# A nanobody against ribonuclease P protein component 4

The target is ribonuclease P protein component 4, a subunit of the archaeal enzyme that trims precursor tRNAs. Its binding site combines charged helices, a largely hydrophobic patch of strands and the C-terminal tail.

Target sequence: MPNYKKIAKRIAKSRIHYLFERATKTFPENRELANKYVDLARLYAQRVRIKIPKEWKRRICHKCKKFLYPSVNCRIRMQSRKGKGSHVSITCLDCGNVNRYYIKI

Starting nanobody sequence: EVQLVESGGGLVQPGRSLTLSCAASGFTVSNYDVGWYRQAPGKQRELVAAIILDAPLTADSVKGRFTISRDNAKNSIYLQMNSLRPEDTALYYCAAGLFGDDDESYWGQGTQVTVSS

All structures and binding outcomes here come from computational prediction, not from measurement. Numbering is sequential along each chain and follows no antibody scheme. Residues belong to the binder unless marked as the target's.

The starting design is the first running best. Its Asp33, Asp54 and Asp102 form salt bridges with target Arg58, Arg59 and Lys104, respectively, while hydrophobic CDR2 and framework residues cover the strands and tail.

## CDR3 and CDR2 along the strands and tail

What do Leu98Gln and Phe99Leu do together in CDR3?

Prediction: The calculation has no real preference, so the running best stays. Gln98 hydrogen-bonds to target Arg58, which Leu98 only grazes, and position 99 moves from target Ile103 to target Arg58, Val88 and Tyr101. The swaps may each be neutral, or they may cancel.

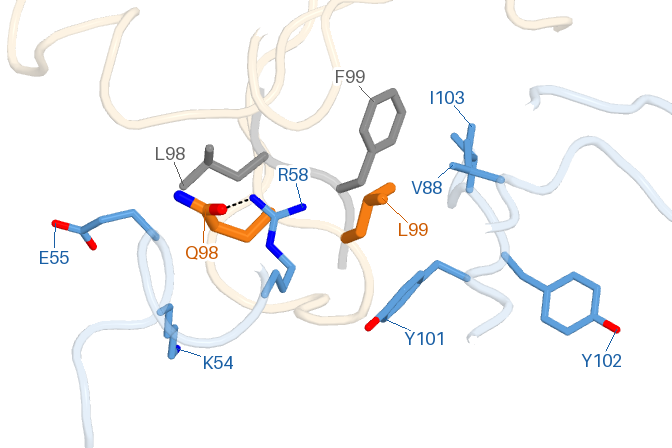
Leu98Gln and Phe99Leu near target Arg58, Val88, Tyr101 and Ile103, with old side chains gray, new ones orange and target residues blue. These views use one predicted model apiece and draw its polar contacts as dashes; a bond that most other predictions lack is treated as absent in the text.

How does Asp102Ile, also in CDR3, fare?

Prediction: Expected binding is about the same, and the swap is not kept. The salt bridge to target Lys104 disappears, as does the packing of Trp107 against target Ile105, so neither seems essential in this setting.

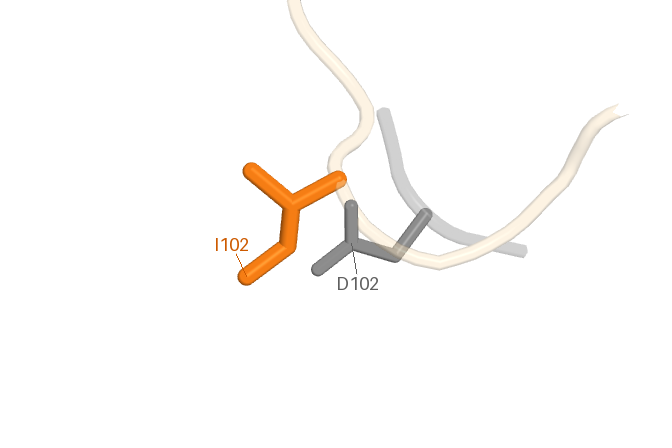
Asp102Ile, with the old binder laid onto the new pose and no target residue close enough to draw.

What if Phe99Leu is paired with Thr58Leu in CDR2?

Prediction: This mutant is expected to be a stronger binder and becomes the running best. Leu99 keeps the contact with target Ile103 and adds target Val88 and Tyr101, while position 58 only brushes target Met78 with either side chain. The contacts point to Leu99, but this pair alone cannot assign the credit.

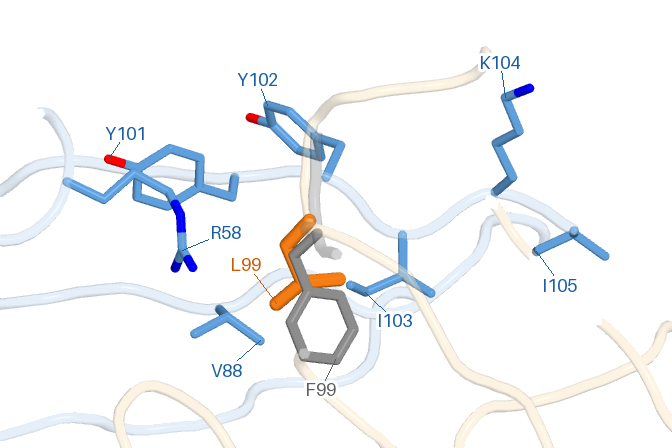
Phe99Leu beside target Val88, Tyr101 and Ile103.

How do the CDR2 swaps Leu57Trp and Ala59Val compare with the running best?

Prediction: They are strongly disfavored by the calculation and are dropped. Beforehand, Leu57 rests on target Ile76 and Met78, and Ala59 just reaches the same methionine. The mutant cannot be placed reliably on the target, so crowding by the larger side chains is only a guess.

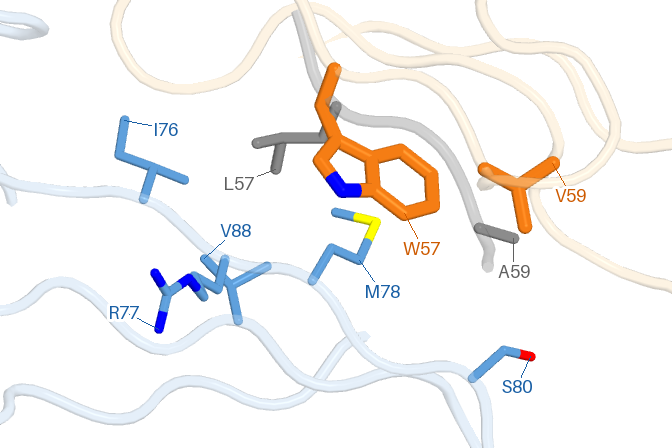
Leu57Trp and Ala59Val with target Ile76, Met78 and Val88.

## CDR1 at the edge of the helices

What follows from Ser30Arg and Asn31Pro in CDR1?

Prediction: Predicted binding is stronger, and both swaps enter the running best. Neither original residue holds a steady contact, nor does Arg30, but Pro31 settles against target Glu55. Proline may also stiffen the loop, although the two swaps are not tested separately.

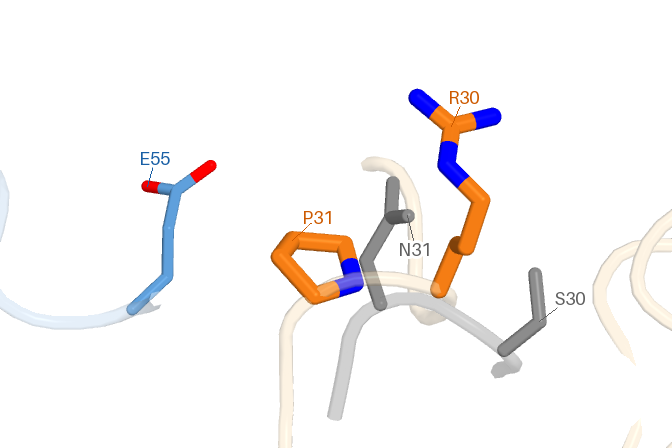
Ser30Arg and Asn31Pro near target Glu55.

## The hydrophobic patch and its rim

What happens when Leu99Phe restores the aromatic ring in CDR3?

Prediction: A weaker binder is expected, so Leu99 stays. Phenylalanine retains target Ile103 but gives up target Val88 and Tyr101. This single swap suggests that branched leucine fits among those strand residues better than a flat ring does.

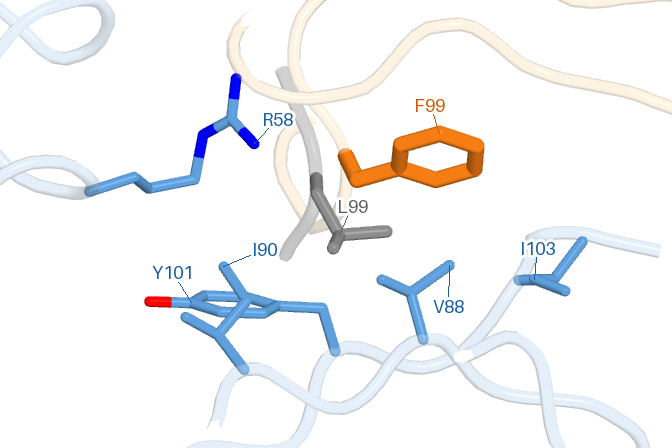
Leu99Phe among target Val88, Tyr101 and Ile103.

And when Leu58Thr restores threonine in CDR2?

Prediction: Modelled binding hardly changes, and the running best keeps Leu58. Both side chains merely skim target Met78. Elsewhere, the Leu53 backbone gains a hydrogen bond to target Arg59 and Leu99 loses target Ile103. Together, the two reversals suggest that Leu99 supplies the gain of the earlier pair.

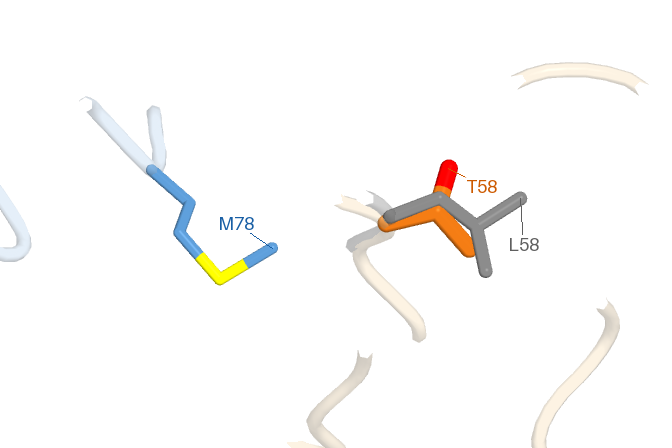
Leu58Thr next to target Met78.

What is the effect of Asp54Glu with Leu57Val in CDR2?

Prediction: The calculation rates this mutant about level with the running best, which stands. Glu54 loses the salt bridge that aspartate makes with target Arg59, while the smaller Val57 still reaches target Ile76 and Met78. That bridge may contribute little, unless valine offsets its loss.

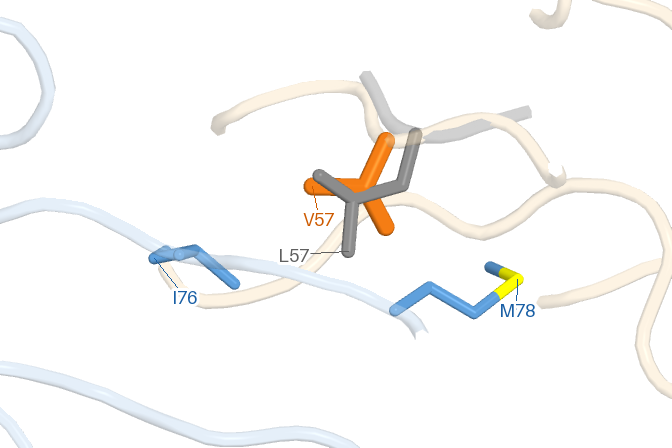
Leu57Val against target Ile76 and Met78.

## The charged helices and neighboring strands

How does Tyr32Lys in CDR1 fare?

Prediction: It is strongly favored by the calculation and gives a new running best. Tyr32 makes only glancing contact with target Arg58, whereas Lys32 forms a salt bridge with target Glu55, an acid among basic neighbors. The pose shifts: Pro31 meets target Trp56, and Tyr37 hydrogen-bonds to the backbone of target Lys104. Leu98 leaves target Lys54 and Glu55, and Arg30 nears the like-charged target Arg59. The gain probably reflects both the new charge pair and the reseating.

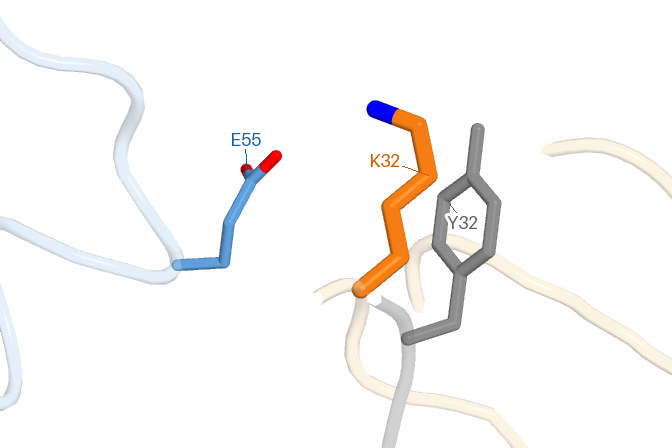
Tyr32Lys beside target Glu55.

What do Pro31Gly in CDR1 and Leu98Gln in CDR3 do together?

Prediction: Predicted binding is much weaker, and neither swap is kept. Glycine loses proline's packing against target Glu55 and Trp56. Position 98 exchanges a backbone hydrogen bond with target Lys104 for a hydrogen bond to target Arg58. The binder moves and the Lys32 salt bridge breaks. A looser CDR1 could be responsible, but so could Gln98.

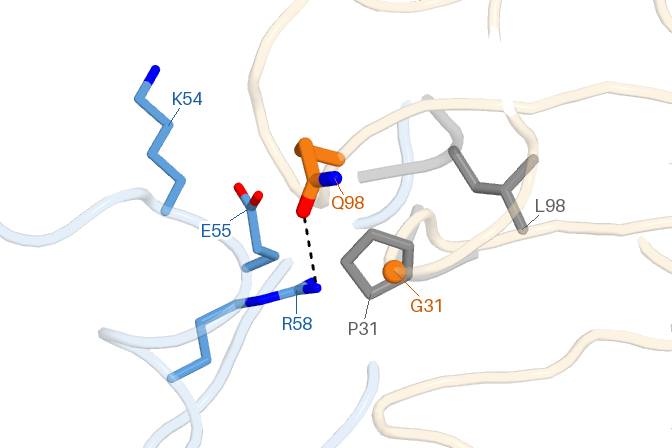
Pro31Gly and Leu98Gln near target Lys54, Glu55 and Arg58, with the old binder laid onto the new pose.

What does Leu58Tyr do in CDR2?

Prediction: Computed binding is essentially unchanged, so leucine remains. Like threonine and leucine, tyrosine scarcely reaches target Met78, as befits a position at the margin of the interface.

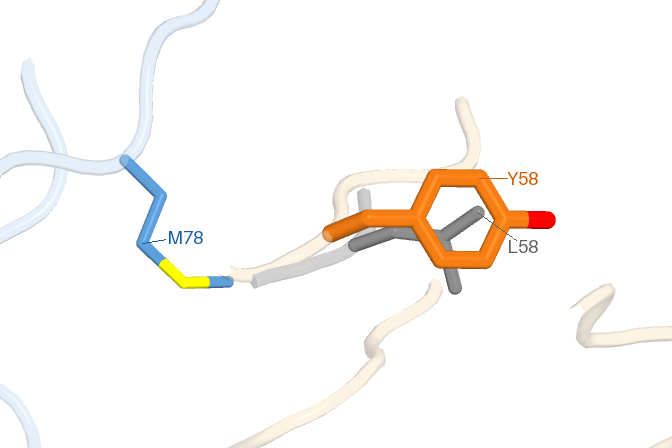
Leu58Tyr near target Met78.

How does the calculation treat Asp33Trp in CDR1?

Prediction: The mutant is expected to be a far weaker binder and is set aside. The salt bridge to target Arg58 gives way to packing against target Ile103. As the pose changes, Pro31 leaves target Glu55, and Arg30 loses a salt bridge that it makes with target Glu21 in the running best. Lost charge and added bulk may both matter.

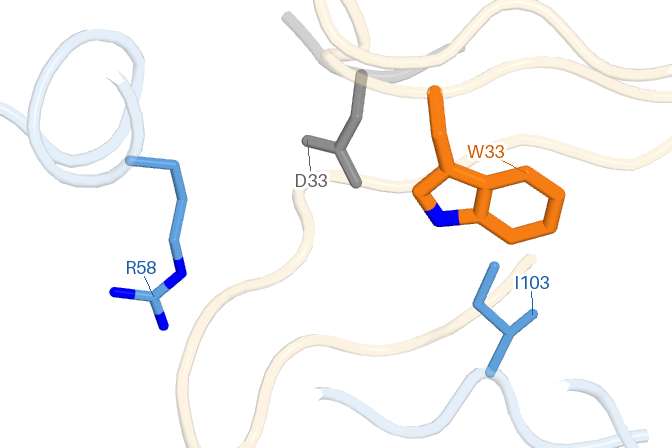
Asp33Trp with target Arg58 and Ile103.

What about Asp33Met, combined with Asp101Glu in CDR3?

Prediction: The calculation heavily disfavors the pair, leaving the running best in place. Met33 lies against target Arg58 but cannot pair with its charge. Glu101 preserves aspartate's contacts with target Lys54, Arg58 and Tyr101, while Arg30 and Pro31 again lose target Glu21 and Glu55. Removal of the acid at 33 is the likelier cause, since the tryptophan mutant shares it.

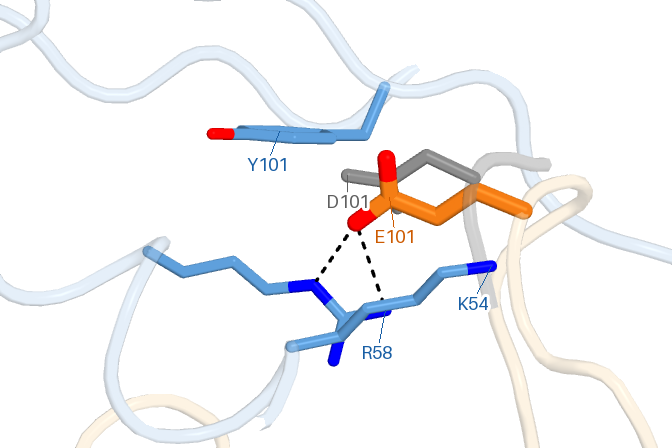
Asp101Glu among target Lys54, Arg58 and Tyr101.

## CDR3 and CDR2 between helix and tail

What is the outcome of Leu98Tyr in CDR3?

Prediction: Much weaker binding is predicted, and Leu98 is retained. Tyrosine leans on target Lys54 and Glu55, and the backbone hydrogen bond with target Lys104 is lost. In the altered pose, Asp101 gains a salt bridge to target Lys54, but CDR1 loses target Glu21 and Trp56. The large ring may draw this stretch of CDR3 away from the tail.

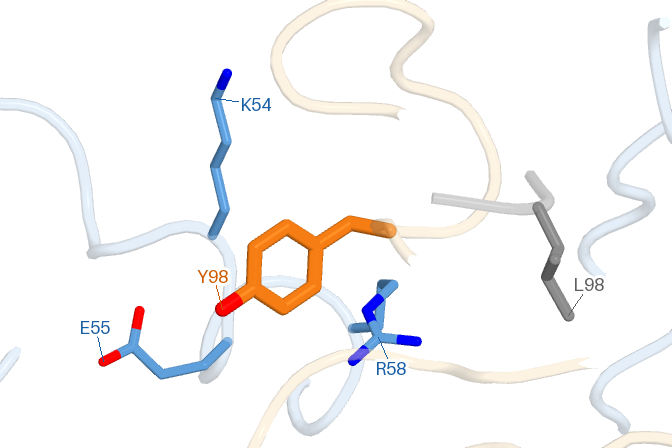
Leu98Tyr near target Lys54, Glu55 and Arg58, with the old binder laid onto the new pose.

How do Ala50Asp in CDR2 and Leu99Ile in CDR3 fare?

Prediction: This mutant is strongly disfavored by the calculation and goes no further. Ala50 lightly touches target Met78, whereas Asp50 finds no steady partner. Ile99 keeps target Val88 and Tyr101 and adds target Ile103, yet Tyr37 loses its hold on target Ile103 and Lys104. An unpaired charge near a hydrophobic surface could be costly, as could isoleucine's different branching.

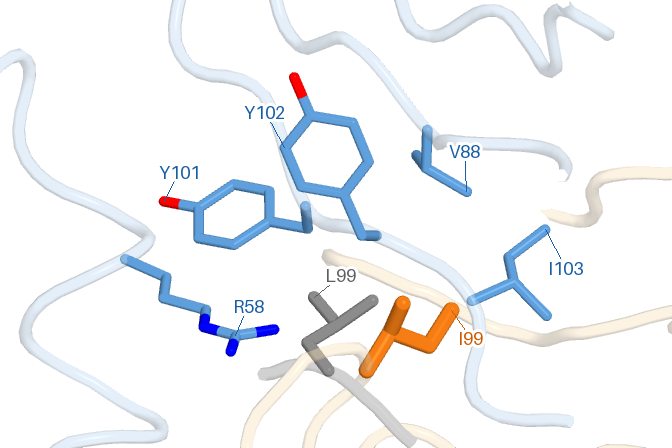
Leu99Ile beside target Arg58, Val88, Tyr101 and Ile103.

What results from Arg30Gln in CDR1 with Leu53Tyr in CDR2?

Prediction: The mutant is expected to bind more weakly, so the running best holds. Gln30 loses the salt bridge with target Glu21, though it also removes a positive charge near target Arg59. Tyr53 keeps leucine's partners, adds target Leu68 and Ile76, and hydrogen-bonds to the backbone of target Arg58. The lost bridge may outweigh these additions, but neither swap is isolated.

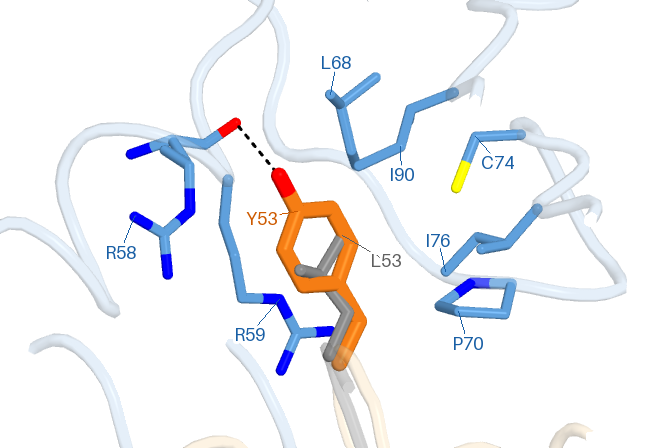
Leu53Tyr among target Arg58, Arg59, Leu68, Pro70, Ile76 and Ile90.

What do Leu98Ile and Gly100Phe do in CDR3?

Prediction: Expected binding is comparable, and the swaps are not carried forward. Positions 98 and 100 keep their backbone hydrogen bonds with target Lys104 and Tyr102, respectively. Phe100 also packs against that tyrosine without evident benefit, suggesting that backbone pairing matters more here than added surface.

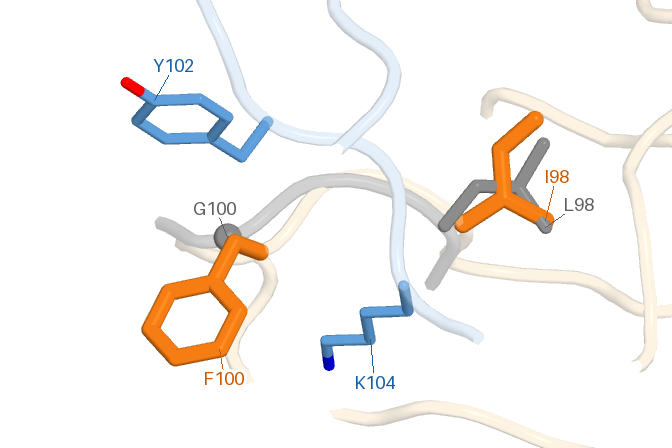
Leu98Ile and Gly100Phe alongside target Tyr102 and Lys104.

## The whole interface

The overall best design carries Ser30Arg, Asn31Pro, Tyr32Lys, Thr58Leu and Phe99Leu. It is predicted to bind far more strongly than the start, with a confidently modelled interface.

Its sequence: EVQLVESGGGLVQPGRSLTLSCAASGFTVRPKDVGWYRQAPGKQRELVAAIILDAPLLADSVKGRFTISRDNAKNSIYLQMNSLRPEDTALYYCAAGLLGDDDESYWGQGTQVTVSS

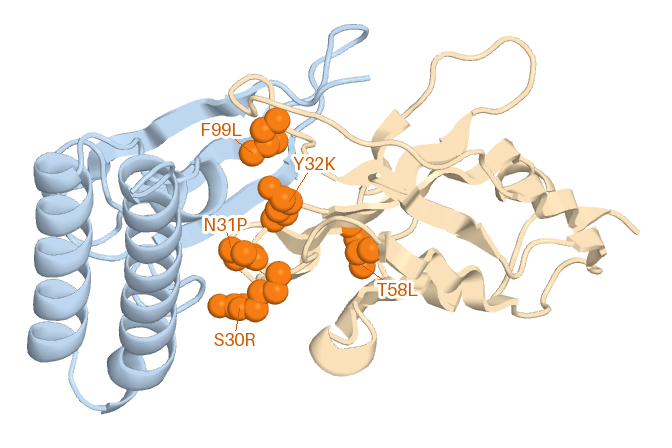
The whole final complex, with the target pale blue, the binder pale orange and side chains that differ from the start as orange spheres.

At the helices, the predictions favor complementary charges: lysine at 32 for target Glu55 and aspartate at 33 for target Arg58. Arginine at 30 and proline at 31 also appear helpful, though only paired swaps support them.

Along the strands and tail, they favor aliphatic side chains of moderate size: leucine at 99 against target Val88 and Tyr101, leucine or valine at 57, and leucine or isoleucine at 98, with the CDR3 backbone paired to target Tyr102 and Lys104. Position 58 is tolerant.

The predictions argue against removing the acid at 33 or placing tyrosine at 98 or phenylalanine at 99. With less certainty, because each comes with a second swap, they also disfavor glycine at 31, aspartate at 50 and large aromatics at 53 or 57.